Shaping a minibinder against DNA-binding protein HU

The target is DNA-binding protein HU from the FCB group of bacteria, and the binder is a 75-residue miniprotein. Every structure and binding outcome here is a computer prediction, with nothing measured in the laboratory.

Target sequence: MTREELTRDIAARTGLSRREAGAAIEAALAIIEEALCRGDSVFLRGFGCFEPRPGLRRRARDPRGGGTMEIPSRTRPFFRPYDRLKEAVGRAMTEYIPSAFFHPGGPGIAKVSICGSFNDWNRDSDPMQRLPDGSWVAEIPLPAGRTFSYMFSVDGRLVPDPDPDVPRDDSGRSLRSL

Starting binder: MVSYVESEKHGDYVLIIIRLENGDTVFAAKRPEDKEKELVLEGLNQRTKKRYKIRVRFNPDEDSFEAEILEELEQ

Predicted complex (target, then binder):
């Protein structure tokens, strides 16, 4: 669902014009961003909250001289769903489909793994198995009715699915629709 | 014991997915050069890593692949 589709649906439910609904959405997003930039949260009863969170600690040059000091990474935005939303989505999302991913392999390949939106792009959590013909397979349970982006990590190098029939997003990542 | 067989096209390859009654899965790949109606492929049990000789046949009436595990191969 795009912002334009969301705007249309809001206008239909509220009786607002599309222009009025679009302006309201744009203002809501801007106000949330401004709050997070101030270090404030936005609490939406029965839905969830937007909150700023500190990143992992990193080292930076000490402006007083004499080396480095440990500082947190840049603050990042985070959405925390409340139980009502989690339960509603959980009731709607009831089916997992065993989803096979396949790489034809090649000479000299020692390791292949799959990473994507379903495992937070973790290169290590989903290794593929080498088949006797030299190809590679992994089967991952994925929720029905969703689209996932993915790539293969071939000896540590990220590549899209080499199957020409597999669609890609604008960034060149492969797409799997369930 | 084979419970049922599925197949998926991946480019010019066909992935043969054999579901066993014990819940295990055996995978085999049909390569693009394998054009015979009936083939013998080598499969791999995902959990146990055991290898198998598998007879695979395309059934045009069902538009599906049938498979039979012939024997377990030595490791």
């Amino acid at each position: 669902m795009t912002r334009e589709e969301l705007t249309r649906d809001i206008a239909a439910r509220t009786g607002l014009s599309r222009r009025e609904a679009g302006a309201a959405i744009e203002a809501a997003l801007a106000i949330i961003e401004e709050a997070l930039c101030r270090g404030d949260s936005v609490f939406l009863r029965g839905f969830g909250c937007f909150e700023p969170r500190p990143g992992l600690r990193r080292r930076a040059r000490d402006p007083r001289g004499g080396g480095t000091m440990e500082i947190p990474s840049r603050t990042r935005p985070f959405f925390r769903p409340y139980d009502r939303l989690k339960e509603a989505v959980g009731r709607a999302m009831t089916e997992y489909i065993p989803s096979a991913f396949f790489h034809p392999g090649g000479p000299g390949i020692a390791k292949v793994s799959i990473c994507g939106s379903f495992n937070d792009w973790n290169r290590d959590s989903d290794p593929m198995q080498r088949l006797p013909d030299g190809s590679w397979v992994a089967e991952i349970p994925l929720p029905a009715g969703r689209t996932f982006s993915y790539m293969f990590s071939v000896d540590g190098r990220l590549v899209p699915d080499p199957d020409p029939d597999v669609p890609r997003d604008d960034s060149g990542r492969s797409l799997r629709s369930l | 014991m084979v419970s049922y067989v599925e197949s998926e096209k991946h480019g010019d390859y066909v992935l043969i997915i054999i579901r066993l009654e014990n819940g295990d899965t055996v995978f085999a790949a049909k390569r693009p050069e394998d054009k015979e109606k009936e083939l013998v492929l080598e499969g791999l049990n995902q959990r146990t890593k055991k290898r198998y000789k598998i007879r695979v046949r395309f059934n045009p009436d069902e538009d599906s692949f049938e498979a039979e595990i012939l024997e377990e191969l030595e490791q």

The site is a patch of strands and loops in the target's C-terminal half. Hydrophobic F102, L131 and V137 lie near P104 and P132, bordered by polar Q129 and acidic D133, E139 and D163.

At the start, the binder's H10, Y13, L15 and A29 gather around target F102, while binder F27 and L44 cover L131. Binder R19 forms a salt bridge with E139, and binder G11 and Q46 make backbone hydrogen bonds to D163 and Q129, respectively. Each trial modifies the running best, initially this design. Substitutions are always in the binder.

Trial 1 tests F27I, and predicted binding worsens sharply. In the binder's third strand, F27 spans target L131, V137 and E139, whereas isoleucine reaches only V137. Binder A29 also loses target F102. New contacts, including a hydrogen bond from binder T25 to E139, do not compensate. The broad ring probably covers a surface that a shorter, branched side chain cannot.

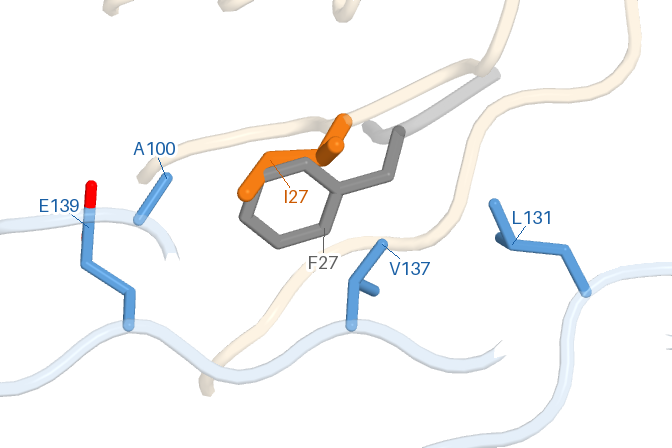
F27I beside target L131, V137 and E139, with the old side chain gray, the new one orange and target residues blue. Dashes in these pictures mark polar contacts in a single prediction; the text goes by what most predictions agree on, which may be fewer bonds.

Trial 2 combines G11Y, I17H and L44M, which produce much looser predicted binding than the running best. The binder settles into another pose. Loop position 11 loses its backbone hydrogen bond to target D163, and position 44 moves from target L131 and P132 to P127 and Q129. H17 gains a hydrogen bond to target E139, but one new bond does not ensure a better interface. No substitution can be blamed individually.

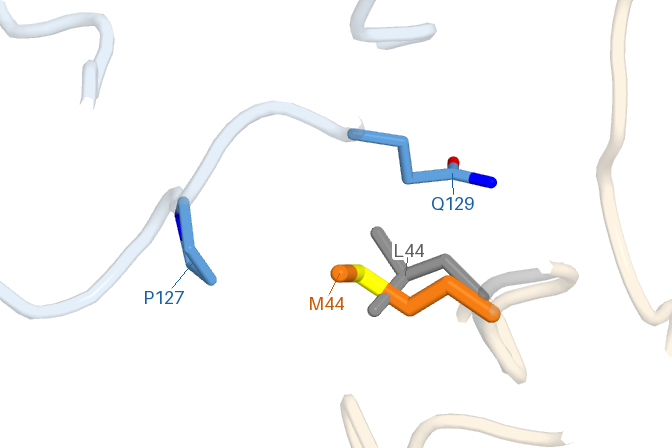
L44M near target P127 and Q129, with the earlier binder overlaid on the variant's pose.

For the Q46E variant of trial 3, predicted affinity falls steeply. Loop residue Q46 makes a backbone hydrogen bond to target Q129, but with glutamate the binder cannot be placed reliably. The two side chains are nearly the same shape, so charge is the likely cause: the new carboxylate may be repelled by nearby target E139.

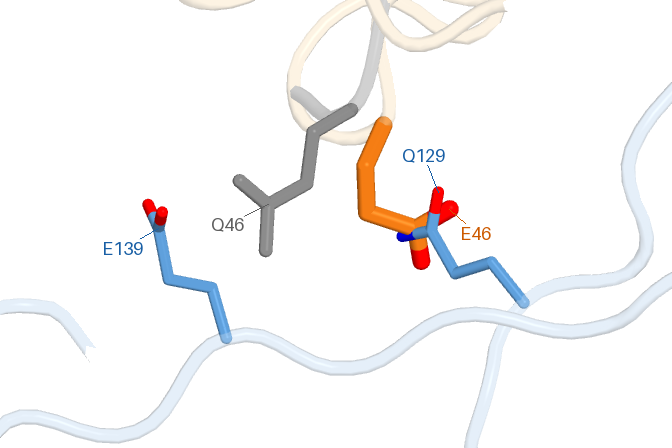
Q46E near target Q129 and E139, with the variant overlaid on the earlier pose.

In trial 4 the substitution is R51Y, and predicted binding improves. The fifth-strand arginine has no lasting contact with the target, while tyrosine hydrogen-bonds to the backbone of target R130 and rests against P132. A ring that offers both a flat face and a hydroxyl seems well suited to this edge. Binder L44 also gains target Q129, although L15 loses F102 and F27 loses L131. R51Y is carried forward.

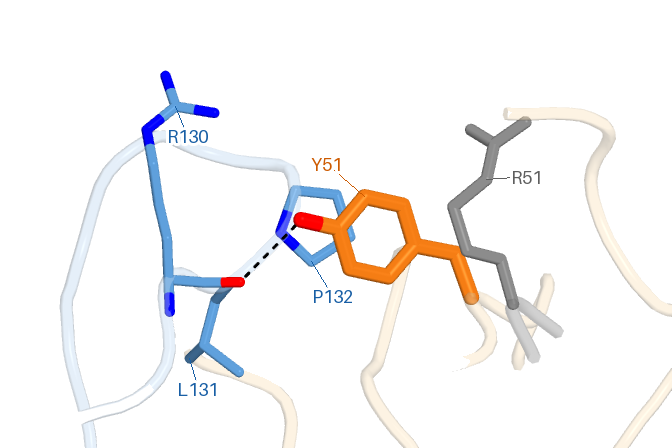
R51Y beside target R130, L131 and P132.

In trial 5, Y4R, A29P and Q46K together produce tighter predicted binding. In the third strand, A29 touches only target F102, whereas proline's compact ring also reaches L131 and D133. K46 keeps the backbone bond to target Q129, and its charge may suit the acidic surroundings. Position 4 engages the target in neither form. The broader contact at 29 is a plausible explanation, but is not tested alone. All three substitutions join the running best.

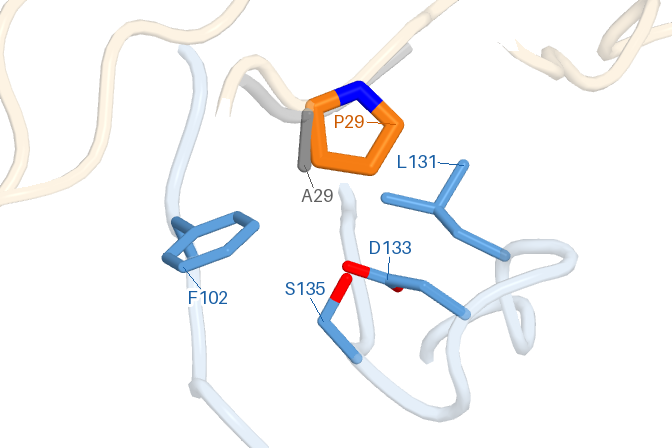
A29P among target F102, L131, D133 and S135.

For trial 6, with P29A, R31K and K46E, predicted affinity drops far below the running best. No dependable pose emerges. Alanine at 29 was tolerated earlier, and R31K conservatively changes a residue that only grazes target D133. Suspicion therefore falls on K46E, which restores the glutamate that was costly by itself in trial 3.

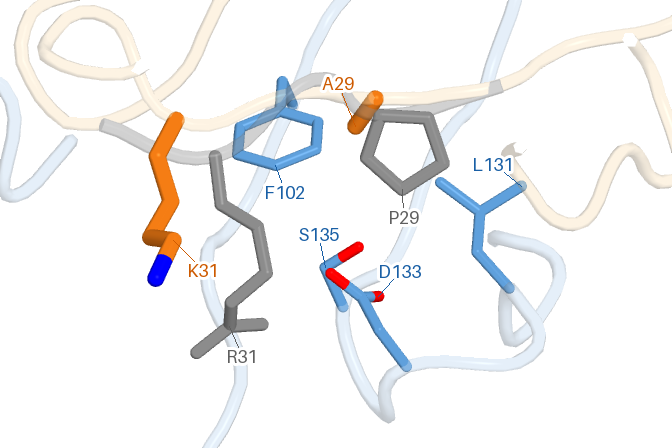
P29A and R31K near target F102, L131 and D133, with the variant overlaid on the earlier pose.

Trial 7 makes V26I, and predicted binding holds. Neither side chain has a persistent target contact. Neighbors in a strand point in opposite directions, so this residue probably faces away from the surface F27 covers. The running best keeps valine.

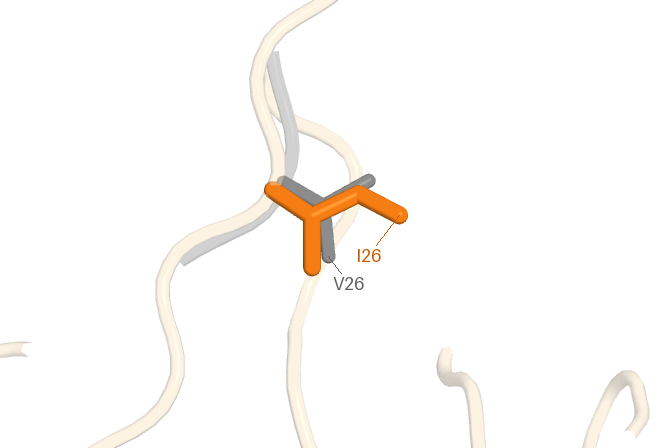
V26I, with no target residue near enough to draw.

In trial 8, I17K, P29D and E42M produce far looser predicted binding. The variant has no trustworthy pose, so only the old contacts can guide us. Aspartate at 29 would put a negative charge against hydrophobic target F102 and L131 and beside acidic D133, a likely mismatch. Yet I17 brushes target A100 and E139, and E42 lies against P132, so those substitutions may also contribute.

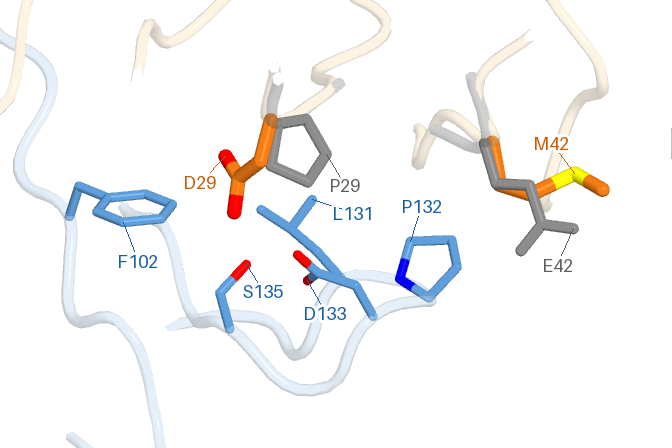
P29D and E42M near target F102, L131, P132 and D133, with the variant overlaid on the earlier pose.

For the L15Y, P29W and L44Y variant of trial 9, predicted affinity falls heavily. Its placement is too uncertain to assign contacts. In the running best, L15 meets target V137, P29 nestles by F102 and L131, and L44 meets Q129 and L131. Installing large aromatics at all three positions may overfill an already close fit.

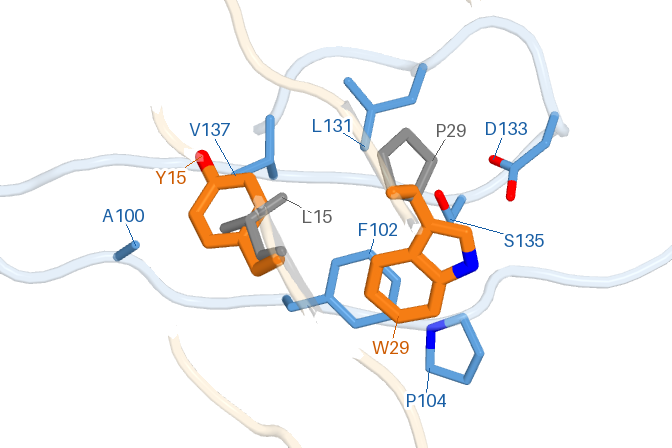
P29W and L15Y near target F102, L131 and V137, with the variant overlaid on the earlier pose.

Trial 10 brings G11D, L44V and Y51I, and predicted binding worsens greatly. The pose changes, with V44 now against target A100 and F102, and I51 against P98, S99, A100 and E139. The hydrogen bonds from position 11 to target D163 and from 51 to R130 both disappear. Isoleucine has no hydroxyl, and aspartate may be repelled by D163, but their effects cannot be separated.

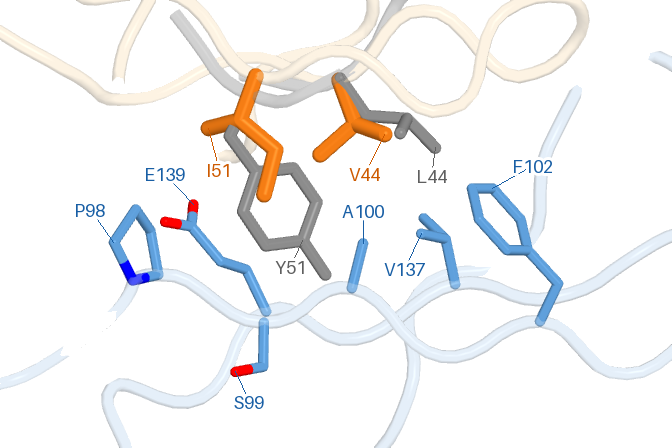
Y51I and L44V near target P98, A100, F102 and E139, with the earlier binder overlaid on the variant's pose.

In trial 11, K9R, R19Y and E42M produce much weaker predicted binding. Position 9 stays clear of the target. Tyrosine at second-strand position 19 cannot replace arginine's salt bridge to target E139, and position 42 leaves target P132 for S99 and A100 as the binder adopts another pose. The lost charge pair may have helped hold the original orientation.

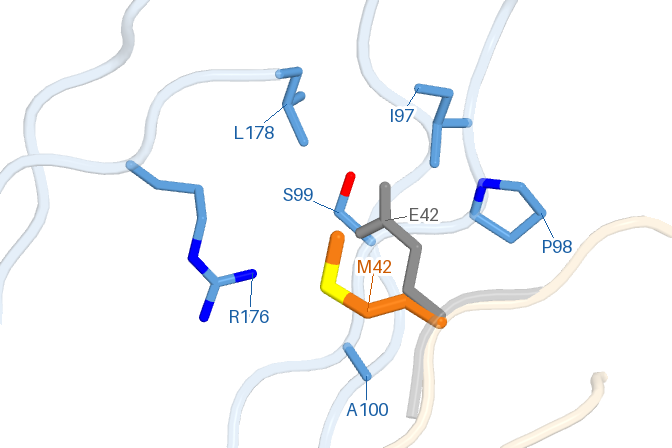
E42M near target S99 and A100, with the earlier binder overlaid on the variant's pose.

For trial 12, with K46P, K49G and Y51R, predicted affinity falls. P46 still touches target Q129, but the backbone hydrogen bond is gone, perhaps because proline has no amide hydrogen. G49 loses a faint contact with Q129, and R51 gives up tyrosine's hold on target R130, L131 and P132. Binder L15, P29 and L44 also shed contacts, while R31 settles against target D133. Undoing trial 4 probably explains part of the decline.

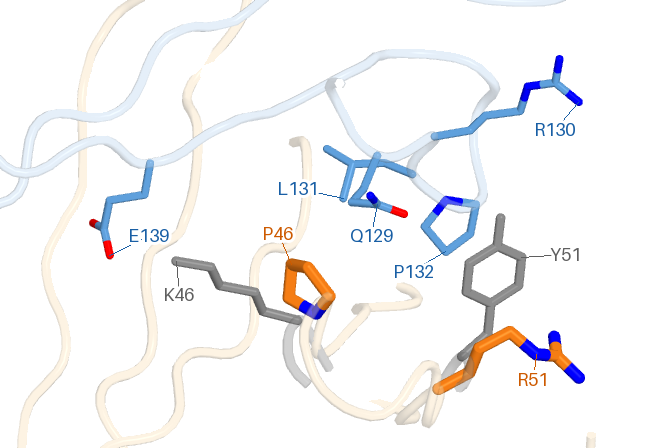
K46P and Y51R beside target Q129, R130, L131 and P132.

Trial 13 tests H10V, E42M and K49H, and predicted binding worsens markedly. In a changed pose, position 10 trades target F102 for L131, H49 reaches target D163, and M42 again lies against target S99 and A100. E42M has now accompanied a large loss three times, which casts suspicion on it, though it never appears alone.

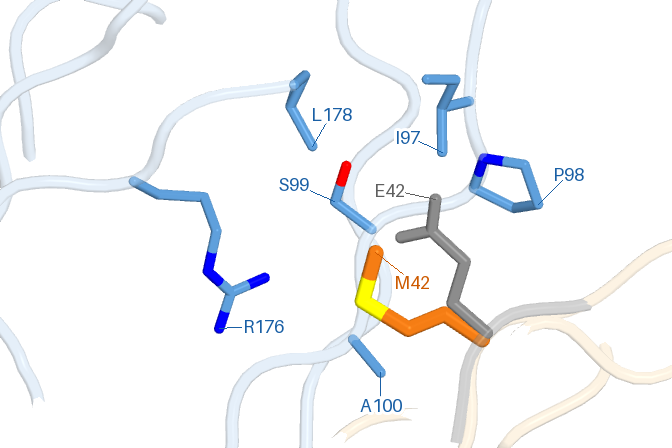
E42M near target P98, S99 and A100, with the earlier binder overlaid on the variant's pose.

In trial 14, K49G alone produces about equivalent predicted binding. Lysine and glycine both only skim target Q129, so this fifth-strand side chain seems dispensable. That points to the other two substitutions as the likelier causes in trial 12. The running best retains lysine.

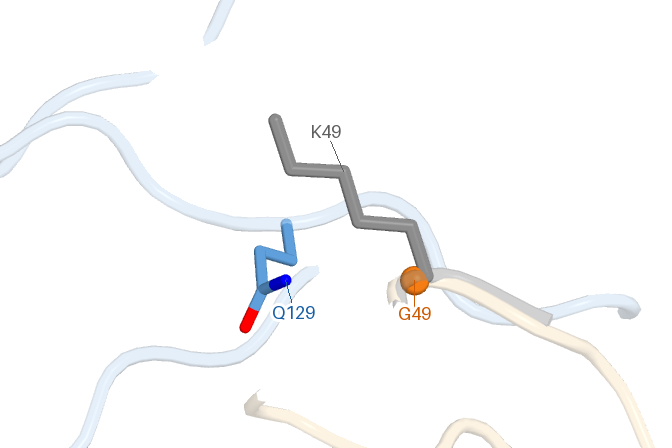
K49G beside target Q129.

For the R31K, G43A and K46R variant of trial 15, predicted affinity stays roughly level. K31 sits more firmly against target D133, and A43, like glycine, only brushes target P132. R46 keeps the backbone bond to target Q129 and adds a salt bridge and a hydrogen bond to E139. The contacts do not explain why this brings no gain, though exposed charge pairs often barely repay the cost of shedding water. These substitutions are not kept.

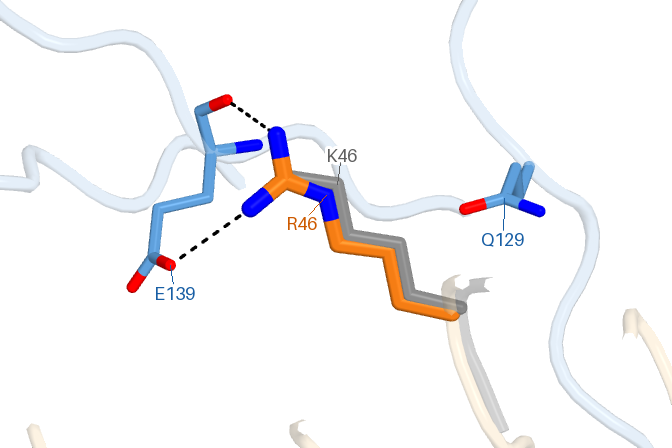
K46R beside target Q129 and E139.

Trial 16 introduces L15V, T25V and Y51R, and predicted binding worsens sharply. The shorter V15 touches target F102 instead of V137, while position 25 remains marginal at target E139. R51 again lacks tyrosine's contacts, binder P29 loses F102, and binder K46 loses its bond to Q129. Gains at target A100, F101 and L131 do not offset this. Removing tyrosine probably contributes, as may shortening L15.

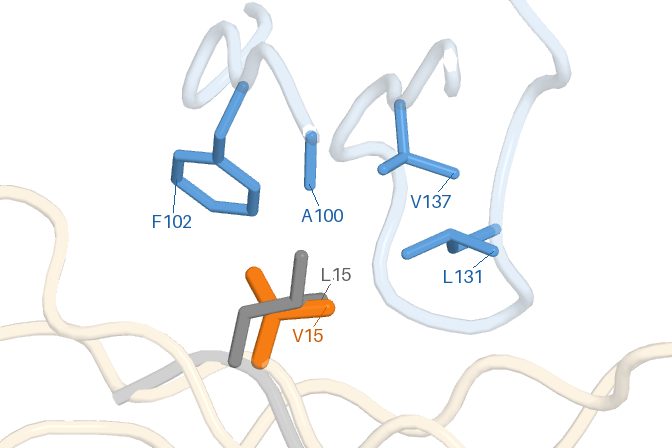
L15V among target A100, F102, L131 and V137.

In trial 17, Y13Q, R19Q and Y51G produce far looser predicted binding. Q13 keeps target F102 but loses P104, neutral Q19 forms no salt bridge with target E139, and G51 has no side chain to reach R130 or P132. Binder F27 regains target L131, but L15 loses V137 and P29 loses F102. Several supports go at once, so their individual worth is unresolved.

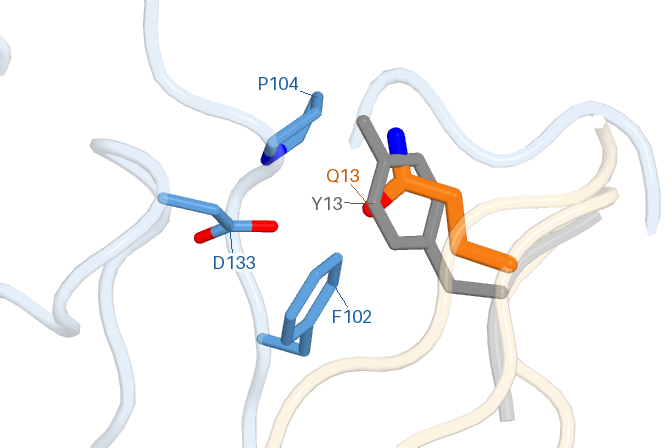
Y13Q near target F102, P104 and D133.

The overall best is the trial 5 design, carrying Y4R, A29P, Q46K and R51Y. It is predicted to bind better than the starting design, with a confidently modelled interface.

Final binder: MVSRVESEKHGDYVLIIIRLENGDTVFAPKRPEDKEKELVLEGLNKRTKKYYKIRVRFNPDEDSFEAEILEELEQ

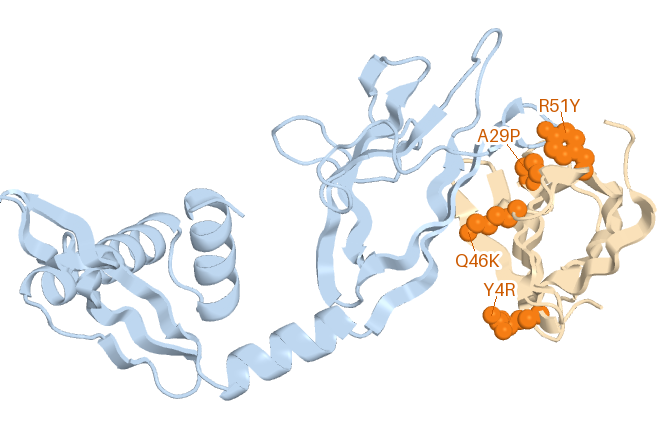
The final complex, with the target pale blue, the binder pale orange and side chains that differ from the start as orange spheres.

The predictions favor a binder that covers the target's hydrophobic patch with well-fitted side chains and secures its edges with polar bonds. The clearest evidence supports an aromatic ring at binder 27, over target V137 and E139, and tyrosine at 51, against P132 and the R130 backbone. Position 46 should keep its backbone bond to Q129 and carry a neutral or positive side chain such as glutamine, lysine or arginine.

With less certainty, because these positions change only in combination, the predictions favor compact proline at 29, leucines at 15 and 44, H10 and Y13 against target F102, E42 against P132, glycine at 11 beside D163, and arginine at 19 opposite E139. Positions 26 and 49 tolerate the single substitutions tried. The predictions argue against glutamate at 46 and isoleucine at 27 and, more tentatively, against methionine at 42, acidic residues at 11 or 29, and crowding positions 15, 29 and 44 with large aromatics.